Nanobody substitutions against Arabidopsis FAD synthetase 1

The target is chloroplastic FAD synthetase 1 (RIBF1) from Arabidopsis thaliana, possibly a single domain of it. The site is made mostly of loops, with some helix and strand residues.

Target sequence: AEGLSPVAGGIVALGKFDALHIGHRELAIQAARIGTPYLLSFVGLAEVLGWKPRAPIVAKCDRKRVLSSWASYCGNIAPVEFEIEFASVRHLNPQQFVEKLSRELRVCGVVAGENYRFGYRASGDASELVRLCKDFGISAYIINSVMDKNQVSVNTEEEDSKSKERGQVSSTRVRHALAAGDVRYVTELLGRPHRVISRTRTQDLTSKRGRISLQTSSLLNLPPGNGVYKACSLIVGDKHPISCKVIVDTSNLYIETEEERFHNSDESQEFQLLGIEFG

Starting nanobody: ELQLVESGGGLVQAGGSLTVSCAASGFTFDYLAMGWSRQAPGKERELVAAITAGGATWYADTVKGRFTISRDNAKNTLYLQMNSLKPEDTAMYYCAAKPSYWEWDISEFFDYWGQGTQVTVSG

Here is the predicted structure of the unmutated complex.
Amino acid sequence: AEGLSPVAGGIVALGKFDALHIGHRELAIQAARIGTPYLLSFVGLAEVLGWKPRAPIVAKCDRKRVLSSWASYCGNIAPVEFEIEFASVRHLNPQQFVEKLSRELRVCGVVAGENYRFGYRASGDASELVRLCKDFGISAYIINSVMDKNQVSVNTEEEDSKSKERGQVSSTRVRHALAAGDVRYVTELLGRPHRVISRTRTQDLTSKRGRISLQTSSLLNLPPGNGVYKACSLIVGDKHPISCKVIVDTSNLYIETEEERFHNSDESQEFQLLGIEFG
Amino acid sequence: ELQLVESGGGLVQAGGSLTVSCAASGFTFDYLAMGWSRQAPGKERELVAAITAGGATWYADTVKGRFTISRDNAKNTLYLQMNSLKPEDTAMYYCAAKPSYWEWDISEFFDYWGQGTQVTVSG
């Protein structure tokens, strides 16, 4: 086999995978039904486009854990993320992008949502993707959008126009739900509890009367909005989760637990990764 | 930093027409997905129309056929042509934008907003 790209012969899900939400998971599931599943991600967008970077929804160090958890949905094969520098594709028109998928990356097929757009200035749509893929000899599968079937208010009868706001699951919707502190809704959108990762000084992990204090600047991804979150879990290393209450404010995050013994025994490391699950 | 400035609002008779515009600066316009939202007094903000960097459009059912969104990338300007205006179109109209290179869902919430321009339809 010539052309040894990491995704050669695979089925590549196309999209913007910043949240790894249930819509993204559906793309991976469908790719896995056809062949070896990959997620094709672009990196370097903020630098190339000159916009202000935003905190990620999923910490980079936590992405493999999330994707591994999808193995049970994907025939026991966790999808693998393949990253492309956006600078290398930013000016490609739709035909040139599909040519790259076929001839350079050697993919066998692609999976995309019905609202997918691609190529310079978003000039290609899902129907053009299908046509171009046929021209270049790769399969294309268009997947219906995953819709928010929010059942949070099971006893509420909705007939007003505000029920229409329950549209497609999206990263923007996840960000808004997080900002509102609605961690139950975030769990529904993500298909998992939201996990925030902190790179924390080892000395700061010592509980003082059952409280750990962290600066929000130590967080590697987006926390929920200011508030008190009573049903949280603290993850330290590979130990079992510790039940806790988390208080989020603008500058600090406070973790309160009855357990004083979560101090990590590895005193030689200056920093450790701490996981906080909301919900 | 992206700045959005709307203009062109005013008072118009029912059945009339009005064009509002939005000047964008501080970002490469070709990489913005843009839209118009409106908010009537006491109502929630409603997305009215959206347009990708490449010109694909979306319209809310309440305005489809009457409103036209367009963009002039050379002038970094977004437009909304509103025809057959009704009193219920009375609202503050906001220009909205999100950085988007390859738009995945044009109906998503936008990240940046202008100050708005008032459109009042009497009649």

All structures and binding effects here are computed, and none is measured. Numbering runs sequentially along each chain and follows no antibody scheme. Each design makes substitutions in the best nanobody so far, the incumbent, and is compared with it.

1. What happens with Phe27 to Tyr in CDR1 and Trp102 to Ile in CDR3? Prediction: a loss. In the incumbent, Phe27 rests against the target's Gly50 and Trp51, while Trp102 sits among target residues Phe42, Phe86, Val89, Phe97 and Phe118. The new design cannot be placed reliably. Isoleucine is probably too small for that hydrophobic pocket, though neither substitution is tested alone.

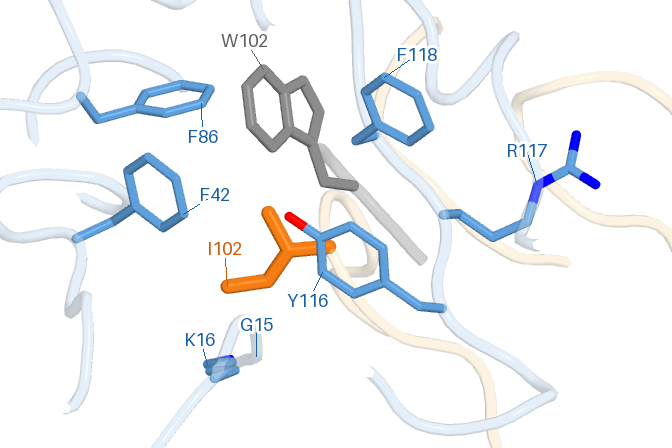
Trp102 to Ile, with the old side chain gray, the new one orange, and target residues including Phe42, Phe86 and Phe118 blue. Each close-up shows one of several predicted models, with close polar atoms joined by dashes; the text counts only contacts that most of the models share.

2. How do Tyr101 to Ile and Phe109 to Met, both in CDR3, fare? Prediction: the pair brings a loss. Tyr101 lies against the target's Leu45, Leu49, Trp51 and Phe86, and Phe109 against its Thr172 and His176. No dependable structure emerges for the variant, so poorer coverage of these surfaces is only a possible cause.

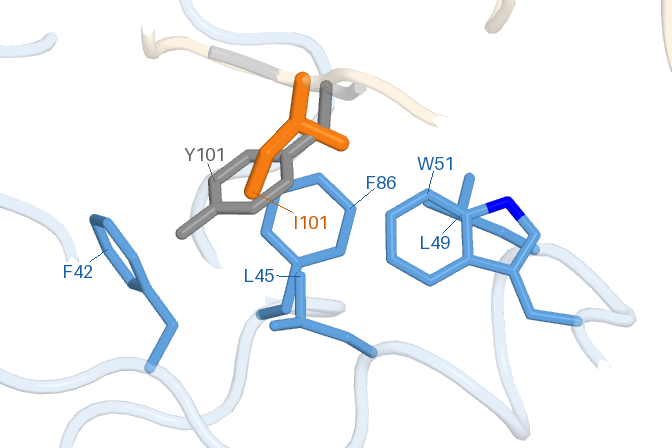
Tyr101 to Ile, beside target Leu45, Leu49, Trp51 and Phe86.

3. What about Ala56 to Ser in CDR2 with Phe109 to Leu? Prediction: a gain, and both are carried forward. Ala56 only grazes the target's Arg117, whereas serine, with its added hydroxyl, hydrogen-bonds to it. Leu109 keeps target Thr172 but gives up His176, and the binder's Thr52 and Thr57 gain hydrogen bonds to target Ala122 and Arg117. Better anchoring of CDR2 is plausible, but the credit belongs to the pair.

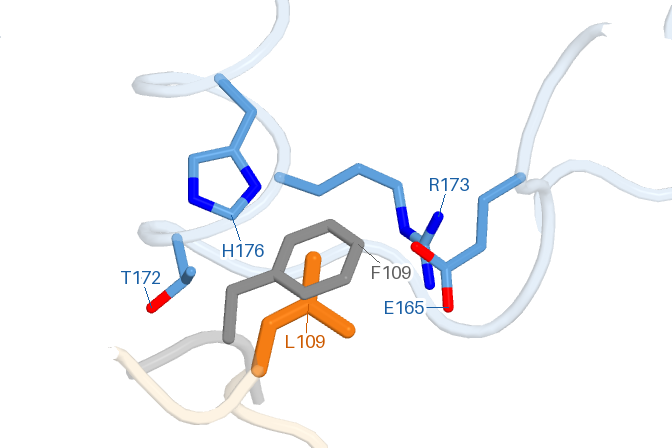
Phe109 to Leu, near target Thr172, Arg173 and His176.

4. Does Ala53 to Tyr in CDR2 make a difference? Prediction: essentially no change, so the incumbent stays. Both residues touch the target's Arg121, but tyrosine lacks the backbone hydrogen bond that alanine makes to it. The ring seems to be accommodated without net benefit.

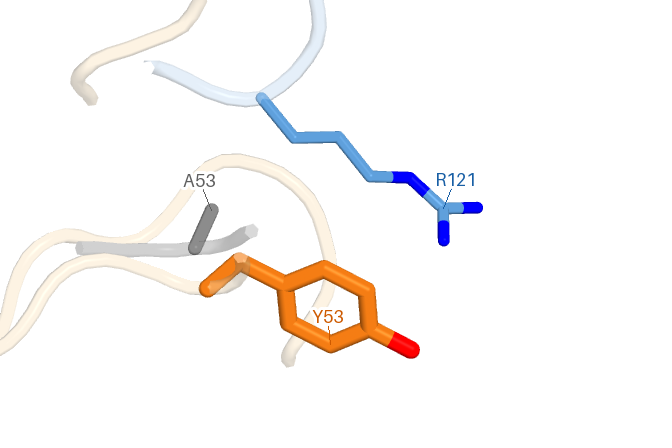
Ala53 to Tyr, beside target Arg121.

5. What follows from Ser56 to Ala with Ile106 to Thr in CDR3? Prediction: a large loss. Ser56 hydrogen-bonds to the target's Arg117, while Ile106 leans on that arginine and pairs its backbone with target Asn115. The variant's placement is uncertain. Removing both a hydroxyl and nonpolar surface may loosen the hold on Arg117, though their shares cannot be separated.

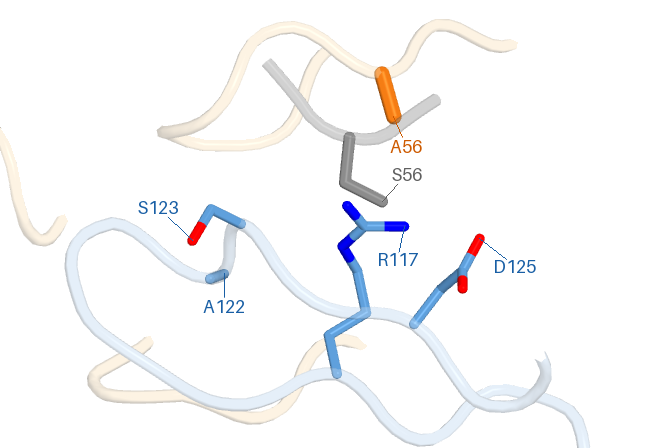
Ser56 to Ala, with target Arg117, Ala122, Ser123 and Asp125.

6. How does Ala53 to Gly compare? Prediction: the gain is large, and this design becomes the incumbent. Alanine packs against and hydrogen-bonds to the target's Arg121, yet glycine hardly reaches it, so local contacts do not explain the result. Glycine's backbone freedom may let the loops settle differently, as the binder's Tyr101, Asp105 and Glu108 gain contacts with target Arg90, Asn115 and Ser171, respectively.

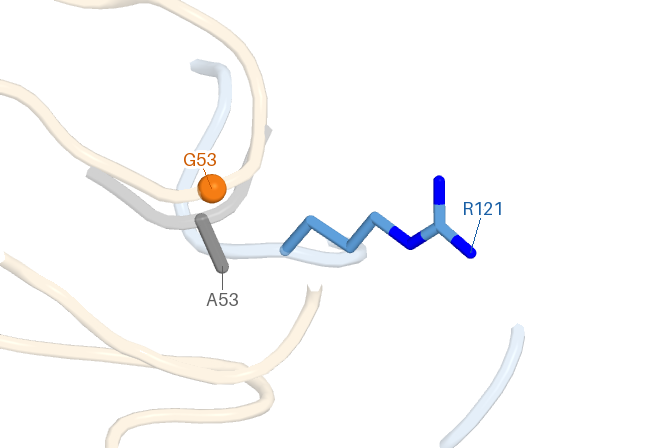
Ala53 to Gly, beside target Arg121.

7. What do Tyr101 to Val and Glu103 to Asn do in CDR3? Prediction: together they give a loss. Valine keeps the target's Leu49 and Phe86 but no longer reaches its Arg90 or Tyr120. Asn103, like glutamate, touches target Phe42 and Tyr116, and it adds hydrogen bonds to the target backbone. Losing the ring may outweigh those bonds, although the binder's Asp30 also loses its salt bridge to target Arg121.

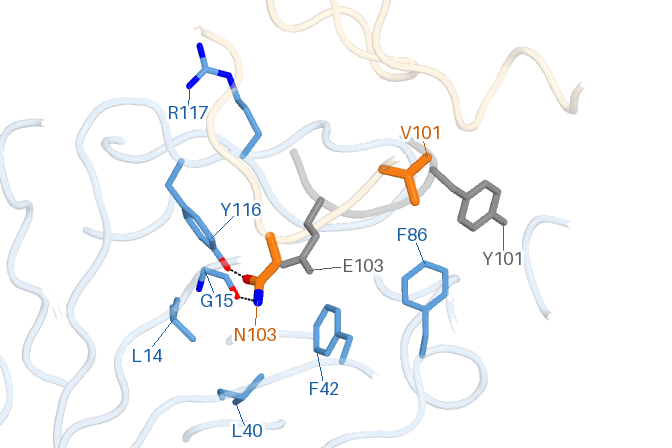
Glu103 to Asn and Tyr101 to Val, with target Gly15, Phe42, Phe86 and Tyr116.

8. Where do Leu32 to Tyr in CDR1 and Glu103 to Gln lead? Prediction: to a gain, and both join the incumbent. Neither residue at position 32 makes a lasting target contact. Gln103 preserves glutamate's packing on the target's Lys16, Phe42 and Tyr116, and its hydrogen bond to Tyr116. A neutral amide may be cheaper to bury beside aromatic rings than a charge, but an indirect effect of Tyr32 remains possible.

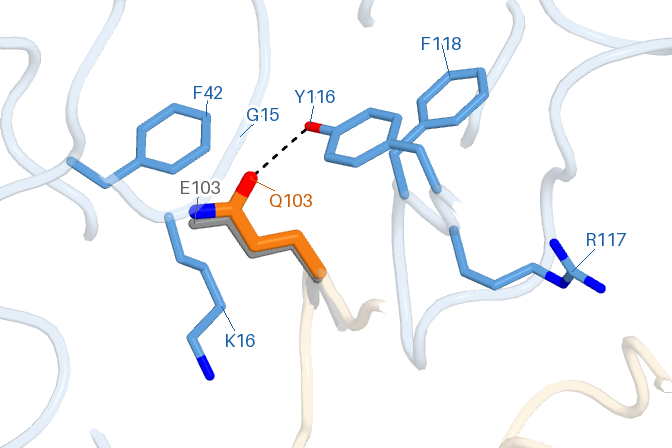
Glu103 to Gln, among target Lys16, Phe42, Tyr116 and Phe118.

9. What is the effect of Trp104 to Phe in CDR3? Prediction: about level, so tryptophan stays. The backbone hydrogen bond to the target's Arg117 persists, while side-chain packing shifts from Arg117 to target Ala122, apparently an even trade.

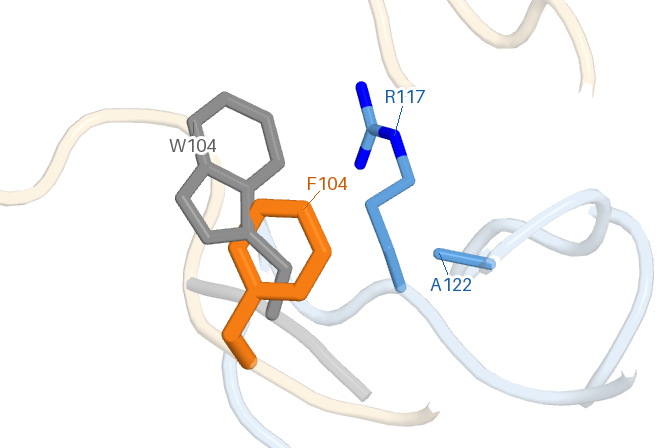
Trp104 to Phe, with target Arg117 and Ala122.

10. And Trp104 to Gln? Prediction: no appreciable change, leaving the incumbent in place. Glutamine reproduces both the backbone bond and the packing with the target's Arg117, which suggests that this position does not need an aromatic ring.

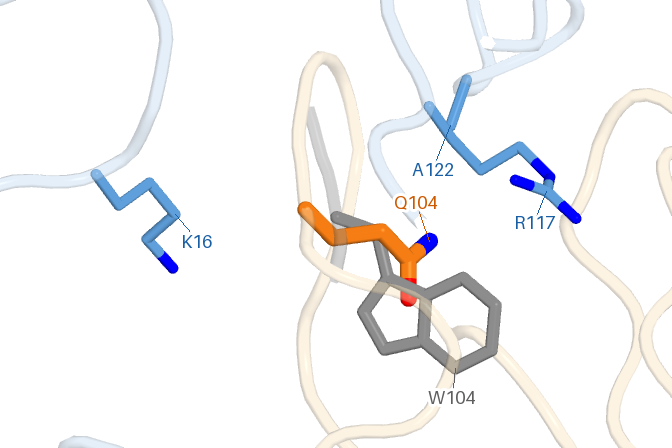
Trp104 to Gln, with target Lys16, Arg117 and Ala122.

11. How does Tyr101 to Glu turn out? Prediction: a loss. Glutamate retains the backbone bonds and the contact with target Leu49, and forms a salt bridge with target Arg90. It gives up tyrosine's packing on the target's Phe86, Tyr120 and Arg121. This lone substitution suggests that broad ring contact is worth more here than a charge pair.

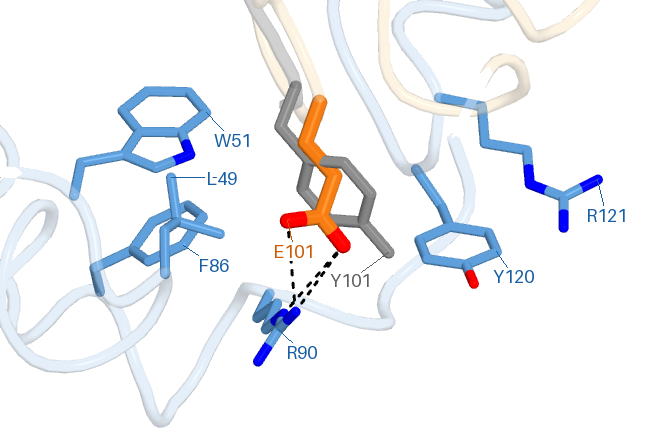
Tyr101 to Glu, among target Leu49, Phe86, Arg90 and Tyr120.

12. What comes of Trp104 to Met? Prediction: a gain results, and Met104 is carried forward. Methionine makes the same backbone bond and packing with the target's Arg117, so its own contacts do not explain the difference. A flexible, nonpolar chain may help its neighbors settle: the binder's Gln103, Ile106 and Ser107 gain contacts with target Gly15, Arg117 and Asn115, respectively.

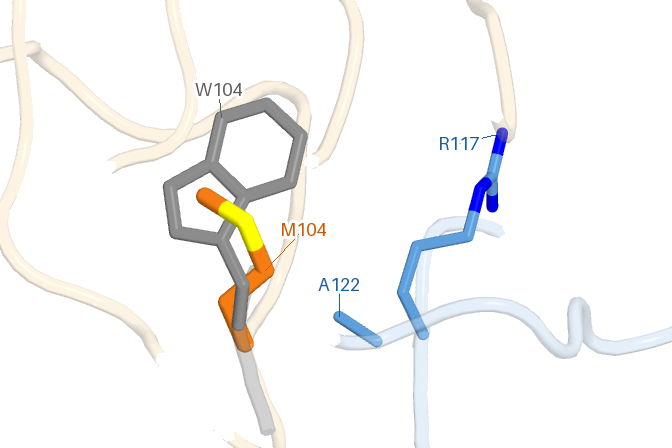
Trp104 to Met, with target Arg117 and Ala122.

13. Does Glu108 to Tyr in CDR3 change anything? Prediction: it causes a large loss. Glutamate lies against the target's Ser170, whereas tyrosine meets its Glu165. Farther away, the binder's Tyr31 loses target Trp51, and its Thr52 and Thr57 lose contacts with target Arg117. The bulky ring may shift the whole nanobody on the site.

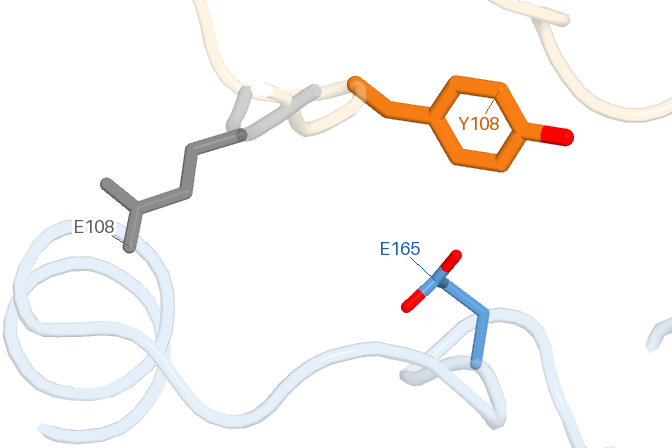
Glu108 to Tyr near target Glu165, with the old binder laid onto the new pose.

14. What happens with Met104 to Glu and Ser107 to Lys in CDR3? Prediction: a loss, and the incumbent stands. Glu104 gains a salt bridge to the target's Lys16 and keeps its backbone bond to target Arg117, but stops packing against it. Lys107 still touches target Asn115 but lacks serine's hydrogen bonds to Asn115 and Gln168. Either substitution could be responsible.

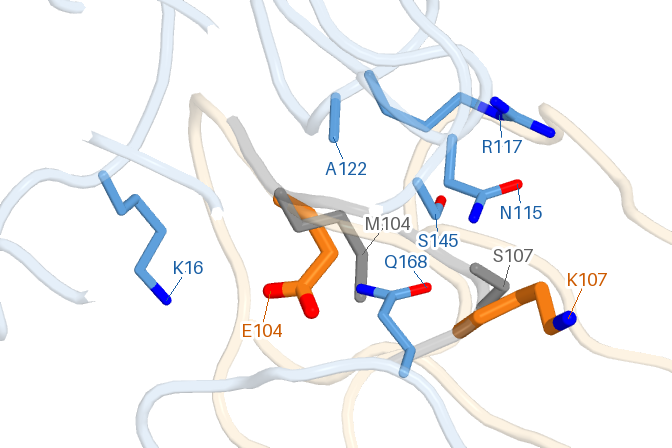
Met104 to Glu and Ser107 to Lys, with target Lys16, Asn115, Arg117 and Gln168.

The best overall is design 12, a large predicted gain over the start, with a confidently modelled interface. It carries Leu32 to Tyr, Ala53 to Gly, Ala56 to Ser, Glu103 to Gln, Trp104 to Met and Phe109 to Leu.

Final nanobody: ELQLVESGGGLVQAGGSLTVSCAASGFTFDYYAMGWSRQAPGKERELVAAITGGGSTWYADTVKGRFTISRDNAKNTLYLQMNSLKPEDTAMYYCAAKPSYWQMDISELFDYWGQGTQVTVSG

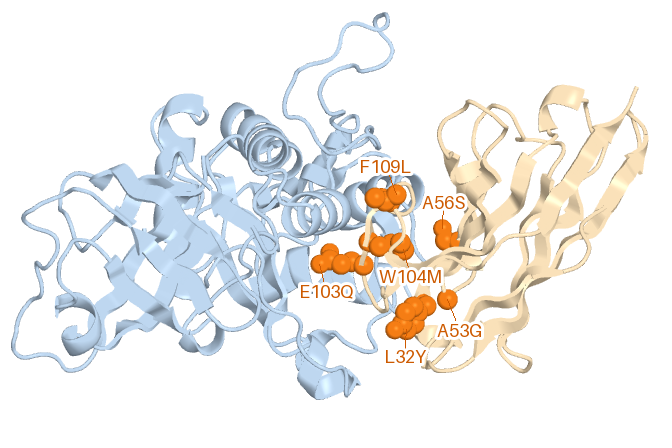
The whole final complex, with the target pale blue, the binder pale orange and side chains that differ from the start as orange spheres.

The predictions favor a binder whose CDR3 carries the interface. Aromatic side chains appear to suit positions 101 and 102, with tyrosine spanning the target's Leu49, Phe86 and Tyr120, and tryptophan filling its phenylalanine-rich pocket. Next come a neutral amide at 103 and a flexible, nonpolar methionine at the fairly tolerant 104. Backbone hydrogen bonds tie this loop to the target's stretch from Asn115 to Ala122. In CDR2, the predictions favor glycine at 53.

With less certainty, because the evidence comes from paired substitutions, as it does at 102 and 103, they favor the binder's Ser56 and Ile106 around target Arg117, a small hydrogen-bonding residue at 107 and leucine at 109. They argue against shrinking the central aromatics, placing tyrosine at 108, or trading packing for a salt bridge.